Scientist: The target is a bacterial endonuclease: MHRKLSSNEIEAANRGEVSALLIRLGYQIYRPEADVDGVDLVLRQPSGDLVSVQLKSRLTVNWKLYGGRGIWMLFPGSPWDADEVRRWYLMPHDLLFQVMEKRHGHAPKWDGSWSVAKPAKDLLGFLEKTELRALR

The starting nanobody, numbered sequentially along its chain, is: QVQLAESGGGLVQPGGSLRLSCSASGGTSSIYEMGWYRQAPGKQRELVASIALYALGGTNYADSVKGRFTISRDNVEKRVYLEMNNLKPEDTAVYYCNAETVYGDYWGQGTQVTVSS

Computed backbone of the complex, before any changes:
């Protein structure tokens, strides 16, 4: 059904999909003049608050790149080629980092980073409060 | 460990207003939701209002306070407020700040709100 897409095409698809969702939910989307320190977007939330956002194709935490900077992560809960309507999550990097550190920080290979394309169901259950969806 | 400090309680006449404040300190980066609960003598503690500190800022209110109480947070996300308007005697209770965190829930010591003529 789906042909294999380049990484550029996948990035464009992800940005288009989540931009439409954000606009429907009342966000305003601003693109920085320059890509500085992991900020792909600035969003004005419906509340009026501005947040600096890193858009990823998958759940990603990285302390060296994003830690302690007030950056929010925006990512889908399933791969772009999944045969389902994808859910999107928006939450502070440092909060997500602590969740992932609690889950994986005991592993010998832990280096302060983690990435996964399809989070486990229990993790998705936790992330439910961060899901971008209509409030009804 | 997260520590929560409430302020703003007191004695007020029916129809009056109060503003509660809760400041969080310690491991505050682990907090994903904050809220206010209340407990009147002989009753169970009940949710009054809660607010998510991320995403759409979803709020929840007890039916008994909808339209009268408003929960909000400041830009730093370490403090939440409860604006209480048109207060009634049935709102009399100890009000507790709550923080839901990755590591579990934390509670303040409570602040007394008394609505009486």
């Amino acid at each position: 059904m789906h042909r294999k897409l380049s990484s550029n095409e996948i990035e464009a698809a992800n940005r288009g999909e989540v931009s439409a969702l954000l606009i429907r939910l009342g966000y305003q989307i601003y693109r920085p003049e320059a890509d500085v320190d992991g900020v792909d977007l600035v969003l004005r939330q419906p509340s009026g608050d501005l947040v600096s956002v890193q858009l990823k194709s998958r759940l990603t935490v990285n302390w060296k790149l994003y830690g302690g900077r007030g950056i929010w992560m925006l990512f889908p809960g399933s791969p772009w080629d999944a045969d389902e309507v994808r859910r999107w999550y928006l939450m502070p990097h440092d909060l997500l980092f602590q969740v992932m550190e609690k889950r994986h920080g005991h592993a010998p290979k832990w280096d302060g980073s983690w990435s996964v394309a399809k989070p486990a169901k229990d993790l998705l259950g936790f992330l439910e409060k961060t899901e971008l969806r209509a409030l009804r | 460990q997260v520590q929560l400090a409430e302020s703003g309680g007191g004695l007020v006449q029916p129809g009056g207003s109060l503003r509660l404040s809760c400041s969080a300190s310690g491991g505050t980066s682990s907090i994903y939701e904050m809220g206010w609960y209340r407990q009147a003598p002989g009753k169970q503690r009940e949710l009054v209002a809660s607010i998510a500190l991320y995403a759409l800022g979803g709020t929840n209110y007890a039916d008994s306070v909808k339209g009268r109480f408003t929960i909000s947070r400041d830009n730093v996300e370490k403090r939440v407020y409860l604006e209480m308007n048109n207060l009634k005697p049935e709102d009399t209770a100890v009000y507790y700040c709550n923080a839901e965190t990755v590591y579990g829930d934390y509670w303040g010591q409570g602040t007394q709100v008394t609505v009486s003529s």

Colleague: All the structures and changes in binding are computed predictions, and none has been confirmed by measurement.

Scientist: Is Y32L, in the binder's CDR1, predicted to make it a better binder?

Colleague: No, a worse one. Y32 rests against the target's helical residues L95, F126 and K129, and with leucine there is no reliable binding pose. Leucine is hydrophobic too, but probably cannot span that patch as a broad ring does. The starting design remains the parent, meaning the best so far, on which the next step builds.

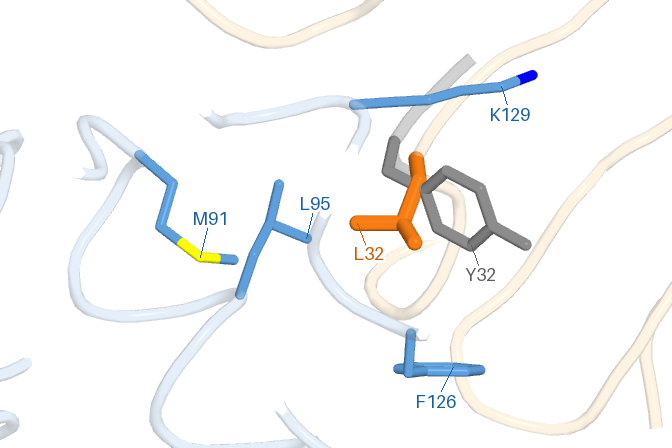
Y32L is shown near target M91, L95, F126 and K129, with the old side chain gray, the new one orange and target residues blue. Here and below, any dashes link polar atoms that lie close in one sampled model; the text goes by what most predictions agree on, which may be fewer bonds.

Scientist: I'd welcome your opinion on whether S29P with S30R, also in CDR1, pushes predicted affinity up or down.

Colleague: Down. In the parent, S29 hydrogen-bonds to target Q98, while S30 only grazes target L95 and Q98. The variant cannot be placed with confidence. Proline removes a hydroxyl and restricts the backbone, and arginine adds bulk and charge, so either could be responsible. Neither is kept.

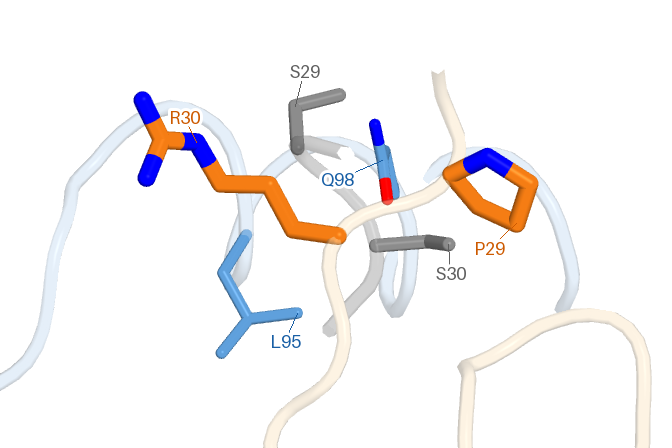
S29P and S30R are shown with target L95 and Q98.

Scientist: Is modelled binding preserved, improved, or reduced following Y54G in CDR2?

Colleague: Reduced. The binder's Y54 lies across target W72 and P92, in strands, and L95, K129 and T130, in helices. Glycine leaves no side chain to cover this largely nonpolar surface and may also loosen the loop. No convincing pose emerges, and tyrosine stays.

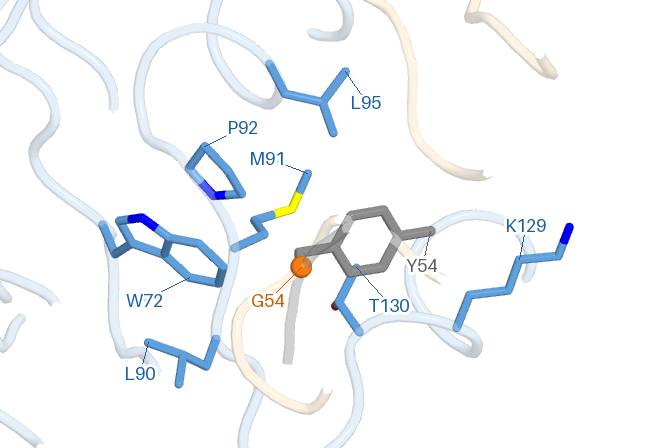
Y54G is laid onto the parent's pose, with target W72, L90, M91, P92, L95, K129 and T130.

Scientist: Back in CDR1, does Y32Q leave predicted binding intact?

Colleague: No, it impairs it. Glutamine can hydrogen-bond, as tyrosine can, but its flexible, polar side chain seems a poor substitute for a ring against target L95 and F126. The binder's placement becomes uncertain, and the parent is unchanged.

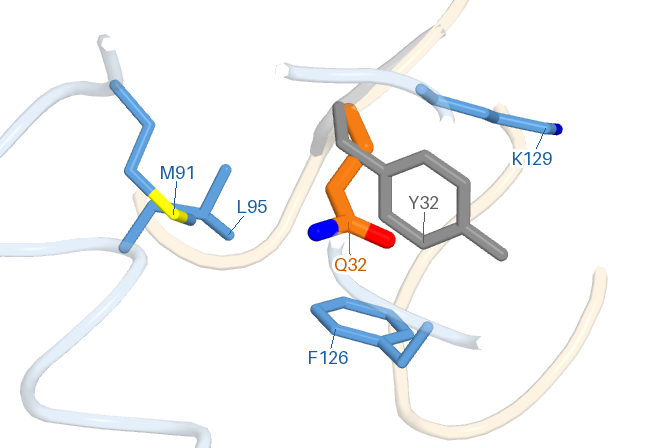
Y32Q is laid onto the parent's pose, with target M91, L95, F126 and K129.

Scientist: Is the neighbouring replacement, E33D, expected to impair binding?

Colleague: No, predicted binding is about the same. The binder's E33 forms a salt bridge with target K129, and aspartate keeps it despite being a carbon shorter. The charge appears to matter more than the exact reach. With no clear gain, E33 stays.

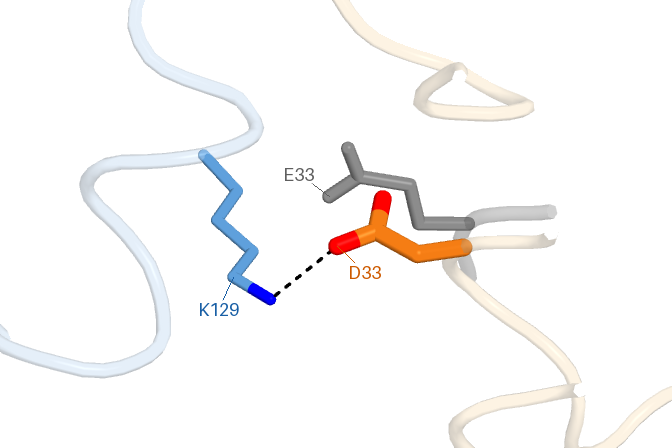
E33D is shown with target K129.

Scientist: If S30R and Y32W were made together in CDR1, would you expect a stronger or weaker binder?

Colleague: Weaker, by prediction. The parent's S30 brushes target L95 and Q98, and its Y32 fits against L95, F126 and K129, but the variant has no dependable pose. Tryptophan may be too bulky despite being aromatic, or arginine may disturb the interface's edge. This step cannot separate them, and both are dropped.

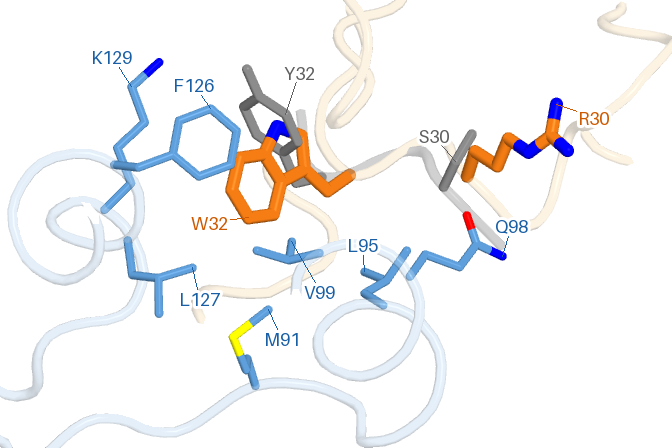
S30R and Y32W are shown with target M91, L95, Q98, V99, F126, L127 and K129.

Scientist: Does I31S, in the same loop, make this a better binder in the predictions?

Colleague: No, a worse one, so it is set aside. The binder's I31 only skims target L95, yet serine leaves the pose unresolved. The contacts do not explain that, though isoleucine might help shape CDR1.

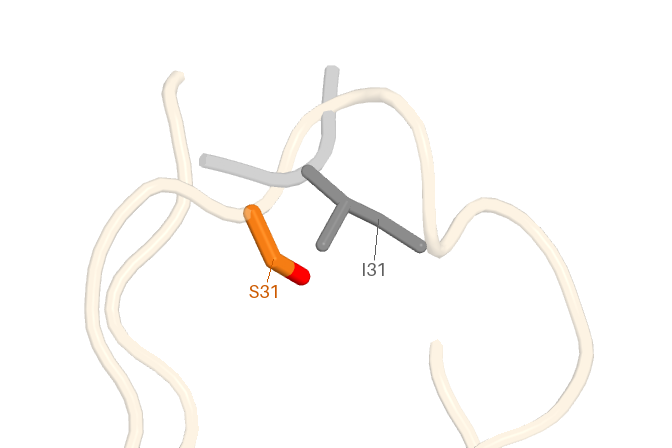
I31S is shown with no target residue close enough to be drawn.

Scientist: In your opinion, does E33R in CDR1 push computed affinity up or down?

Colleague: Down. It puts a positive charge where the binder's glutamate pairs with target K129, and no trustworthy pose remains. Since aspartate is tolerated here, losing the salt bridge and facing a like charge is the likely cause. The parent keeps E33.

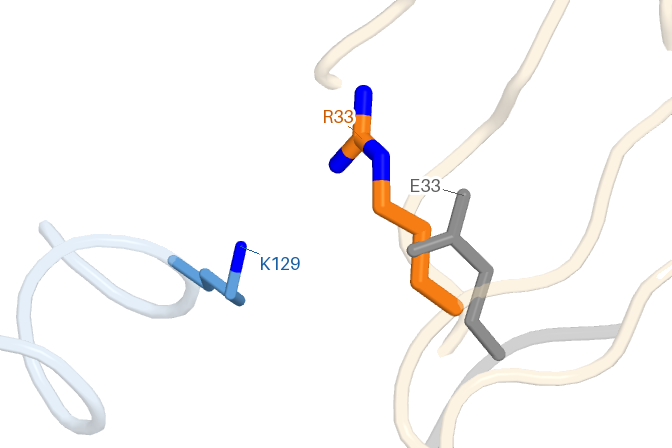
E33R is shown with target K129.

Scientist: Is predicted binding preserved, improved, or reduced following Y32T in CDR1?

Colleague: Reduced, and the parent stands. Threonine is short and branched, probably unable to reach across target L95, F126 and K129, and the binder finds no settled position. Together with leucine and glutamine, it suggests that neither greasiness nor a polar group alone replaces the ring.

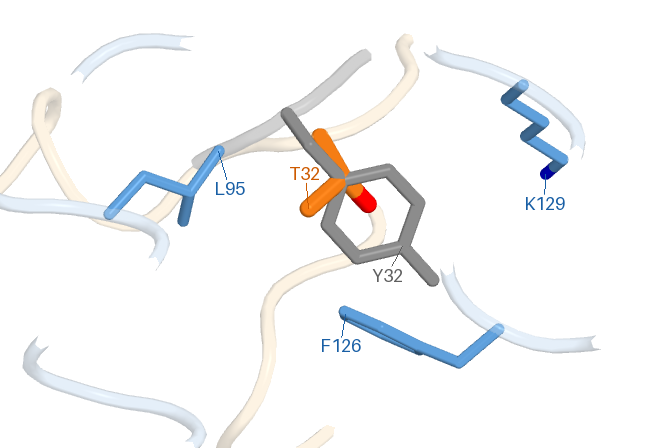
Y32T is shown with target L95, F126 and K129.

Scientist: Does L53R, in CDR2, impair modelled binding?

Colleague: Yes, it does, so leucine stays. The binder's L53 makes only glancing contact with target W72, and the arginine variant cannot be positioned reliably. A long, charged side chain may be unwelcome beside that nonpolar patch, but so slight a contact gives no firm explanation.

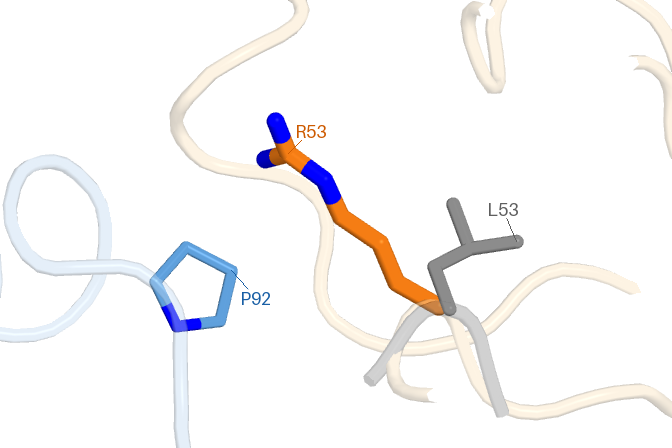
L53R is shown with target P92.

Scientist: If V102E were made in CDR3, would you predict a stronger or weaker binder?

Colleague: Weaker. The binder's V102 nestles against V99 and K102 on a target helix, and its backbone hydrogen-bonds to that lysine. Glutamate might look like a partner for the lysine, but no credible pose results. The site seems to prefer compact, nonpolar packing, and valine is retained.

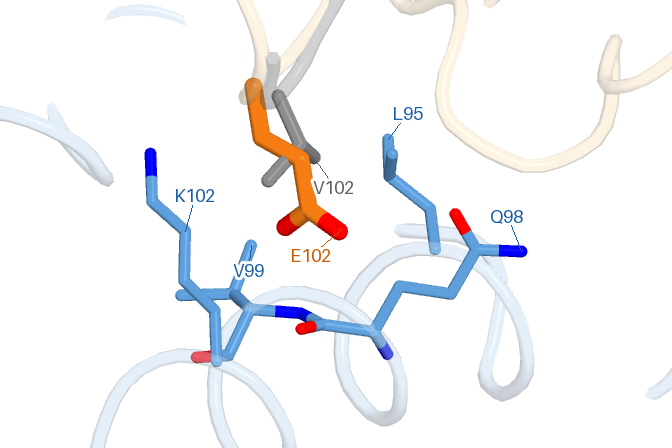
V102E is laid onto the parent's pose, with target L95, Q98, V99 and K102.

Scientist: Are I31L and Y32P together, in CDR1, predicted to make a better binder?

Colleague: No, a worse one, and neither is carried forward. Proline removes the ring that meets target L95, F126 and K129, and constrains the backbone. The pose is left in doubt. Earlier steps make Y32P the likelier cause, though this pair does not isolate it.

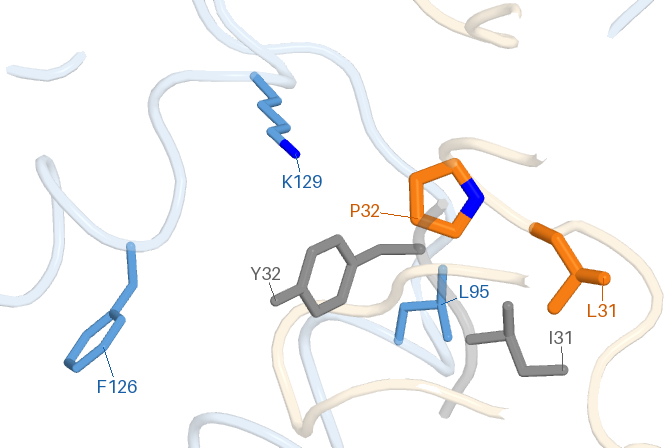
I31L and Y32P are shown with target L95, F126 and K129.

Scientist: What is your view on whether G58I, in CDR2, pushes predicted affinity up or down?

Colleague: Up, by a large margin. The binder's G58 has no consistent contact, whereas isoleucine leans against R133 and L135 in a target loop. It probably helps by covering the leucine and the nonpolar stem of the arginine. Although binder Y54 loses its packing with target K129 and T130, this design becomes the parent.

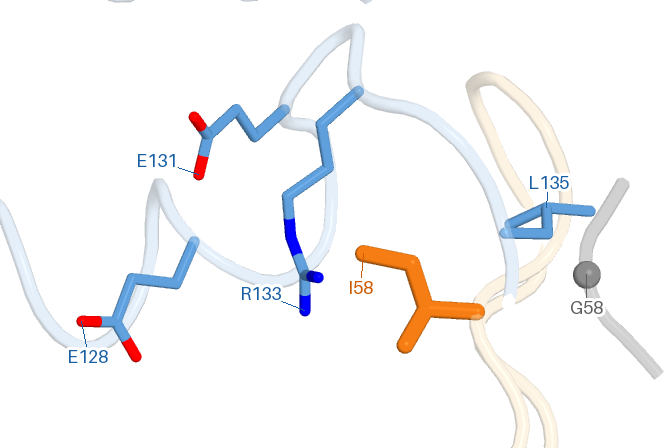
G58I is shown with target E128, E131, R133 and L135.

Scientist: Is computed binding preserved, improved, or reduced following I58D at that same position?

Colleague: Reduced. Aspartate forms a salt bridge with target R133 but gives up isoleucine's packing against R133 and L135. Binder E33 also loses its packing against target K129. The new charge pair apparently cannot repay those losses, so I58 stays.

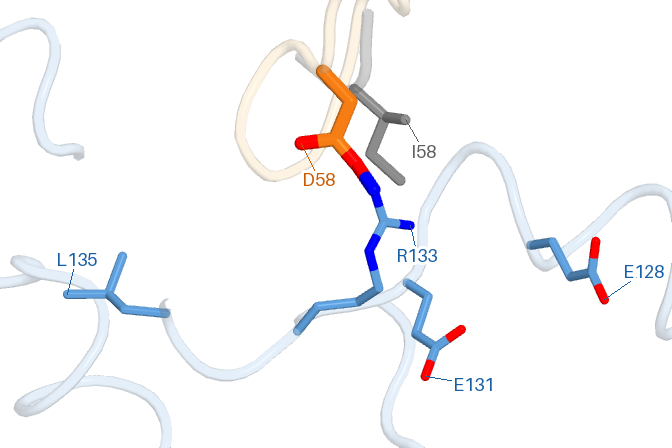
I58D is shown with target E128, E131, R133 and L135.

Scientist: Do S29T and I31L, both in CDR1, leave predicted binding intact?

Colleague: Yes, and they improve it. In this parent, S29 only brushes target L95 and Q98, whereas threonine hydrogen-bonds to Q98. Binder position 31 has no lasting contact before or after, and binder Y32 gains packing against target L95. The loop may sit more favorably, but neither replacement can take the credit alone. Both enter the parent.

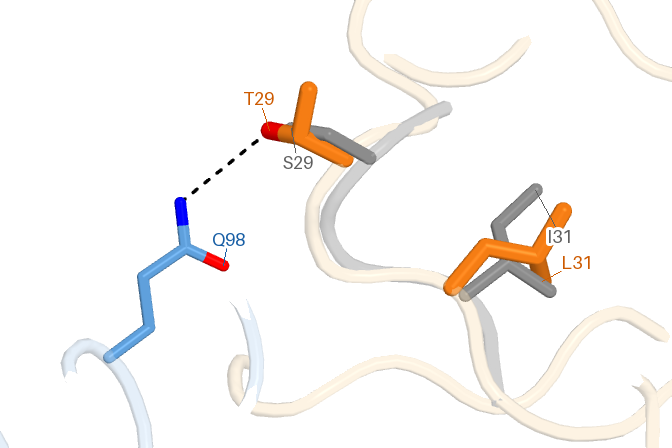
S29T and I31L are shown with target Q98.

Scientist: Is L56S, in CDR2, expected to impair binding?

Colleague: No, it greatly improves predicted binding. The binder's L56 lies against target L25, Y27, P46 and L135. Serine keeps only L135 of these, but hydrogen-bonds to the backbone of target E131 and R133, while its own backbone pairs with that of E131. Binder A55 gains packing with target L132, and binder I58 loses it with L135. A small hydroxyl side chain seems to let CDR2 settle along this target loop. S56 joins the parent.

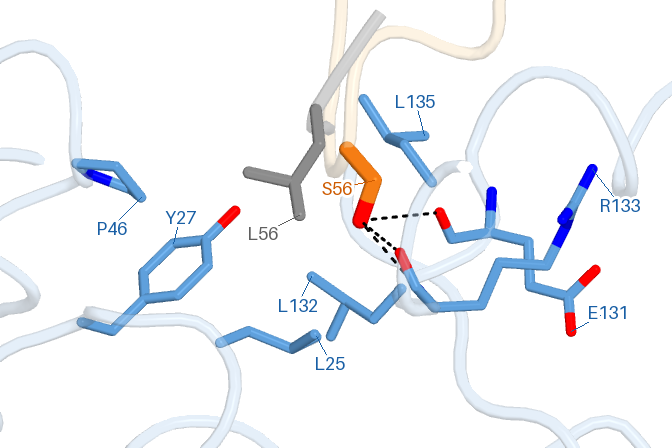
L56S is shown with target L25, Y27, P46, E131, L132, R133 and L135.

Scientist: If Y54F and I58R were made in CDR2, would you expect a stronger or weaker binder?

Colleague: Weaker, as modelled. Phenylalanine keeps tyrosine's contacts with target W72, P92 and L95. Arginine forms a salt bridge with target E128, but puts a positive charge beside R133, where isoleucine had packed. Binder V102 gains contact with target L95, while in CDR1, T29 and Y32 lose packing with target D94 and L95 respectively, and S30 loses its backbone hydrogen bond to target Q98. Repulsion is a plausible cause, but the missing tyrosine hydroxyl could also matter. Neither replacement is kept.

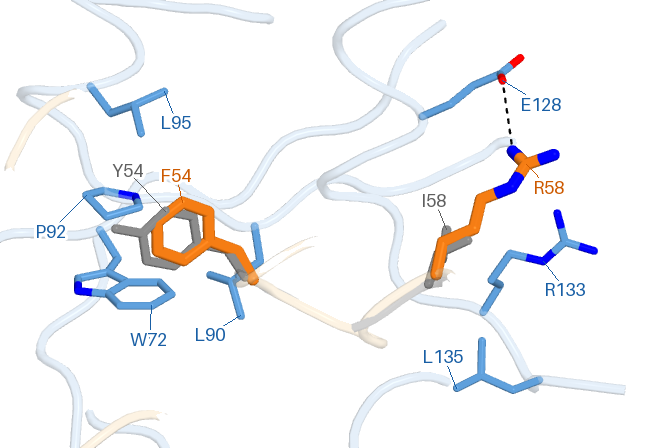
Y54F and I58R are shown with target W72, L90, P92, L95, E128, R133 and L135.

Scientist: Does S56Q, in CDR2, make this a better binder by prediction?

Colleague: No, a worse one. Glutamine reaches target L25 and L135 and hydrogen-bonds to Y27, much the same surface that leucine occupied. Serine's bonds to the target backbone disappear, as does binder A55's contact with target L132. Both longer side chains seem to hinder that close fit, so S56 stays.

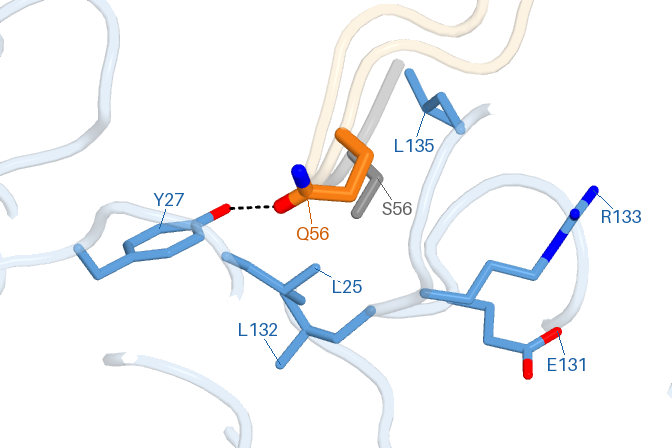
S56Q is shown with target L25, Y27, E131, L132, R133 and L135.

Scientist: Which design comes out best overall?

Colleague: The one carrying S29T, I31L, L56S and G58I. It is predicted to bind far better than the start, with a confidently modelled interface. Its sequence is: QVQLAESGGGLVQPGGSLRLSCSASGGTTSLYEMGWYRQAPGKQRELVASIALYASGITNYADSVKGRFTISRDNVEKRVYLEMNNLKPEDTAVYYCNAETVYGDYWGQGTQVTVSS

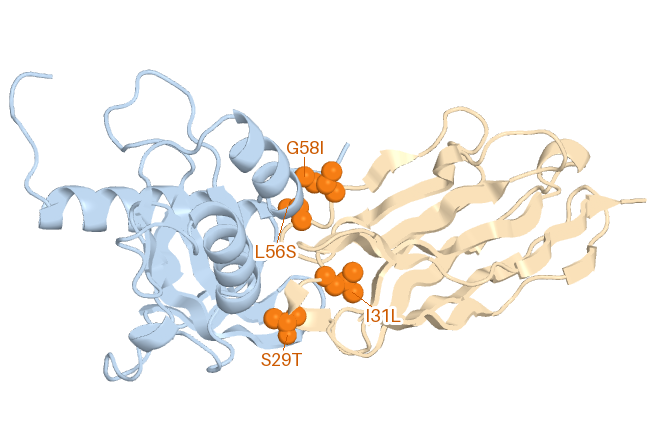
The whole final complex is shown with the target pale blue, the binder pale orange and the side chains that differ from the start as orange spheres.

Scientist: So what does this target want from a binder?

Colleague: The predictions favor aromatic rings at binder positions 32 and 54, with Y32 against target L95, F126 and K129, and Y54 against W72, P92 and L95. They favor acidic partners for target K129, supplied by binder E33 and E100, with aspartate also tolerated at 33. Nonpolar binder V102 suits the target helix bearing Q98, V99 and K102, while binder T29, S30 and Y103 also meet Q98. T29 is favored in combination with L31.

The largest predicted gains come where CDR2 meets the target loop from E131 to L135, with serine at binder position 56 bonding to the backbone and isoleucine at 58 resting against R133. In the binder, the predictions argue against losing either ring, a positive charge at 33, glutamate at 102, serine at 31, arginine at 53 and longer side chains at 56. They also disfavor aspartate, and possibly arginine, at 58, even though each forms a salt bridge.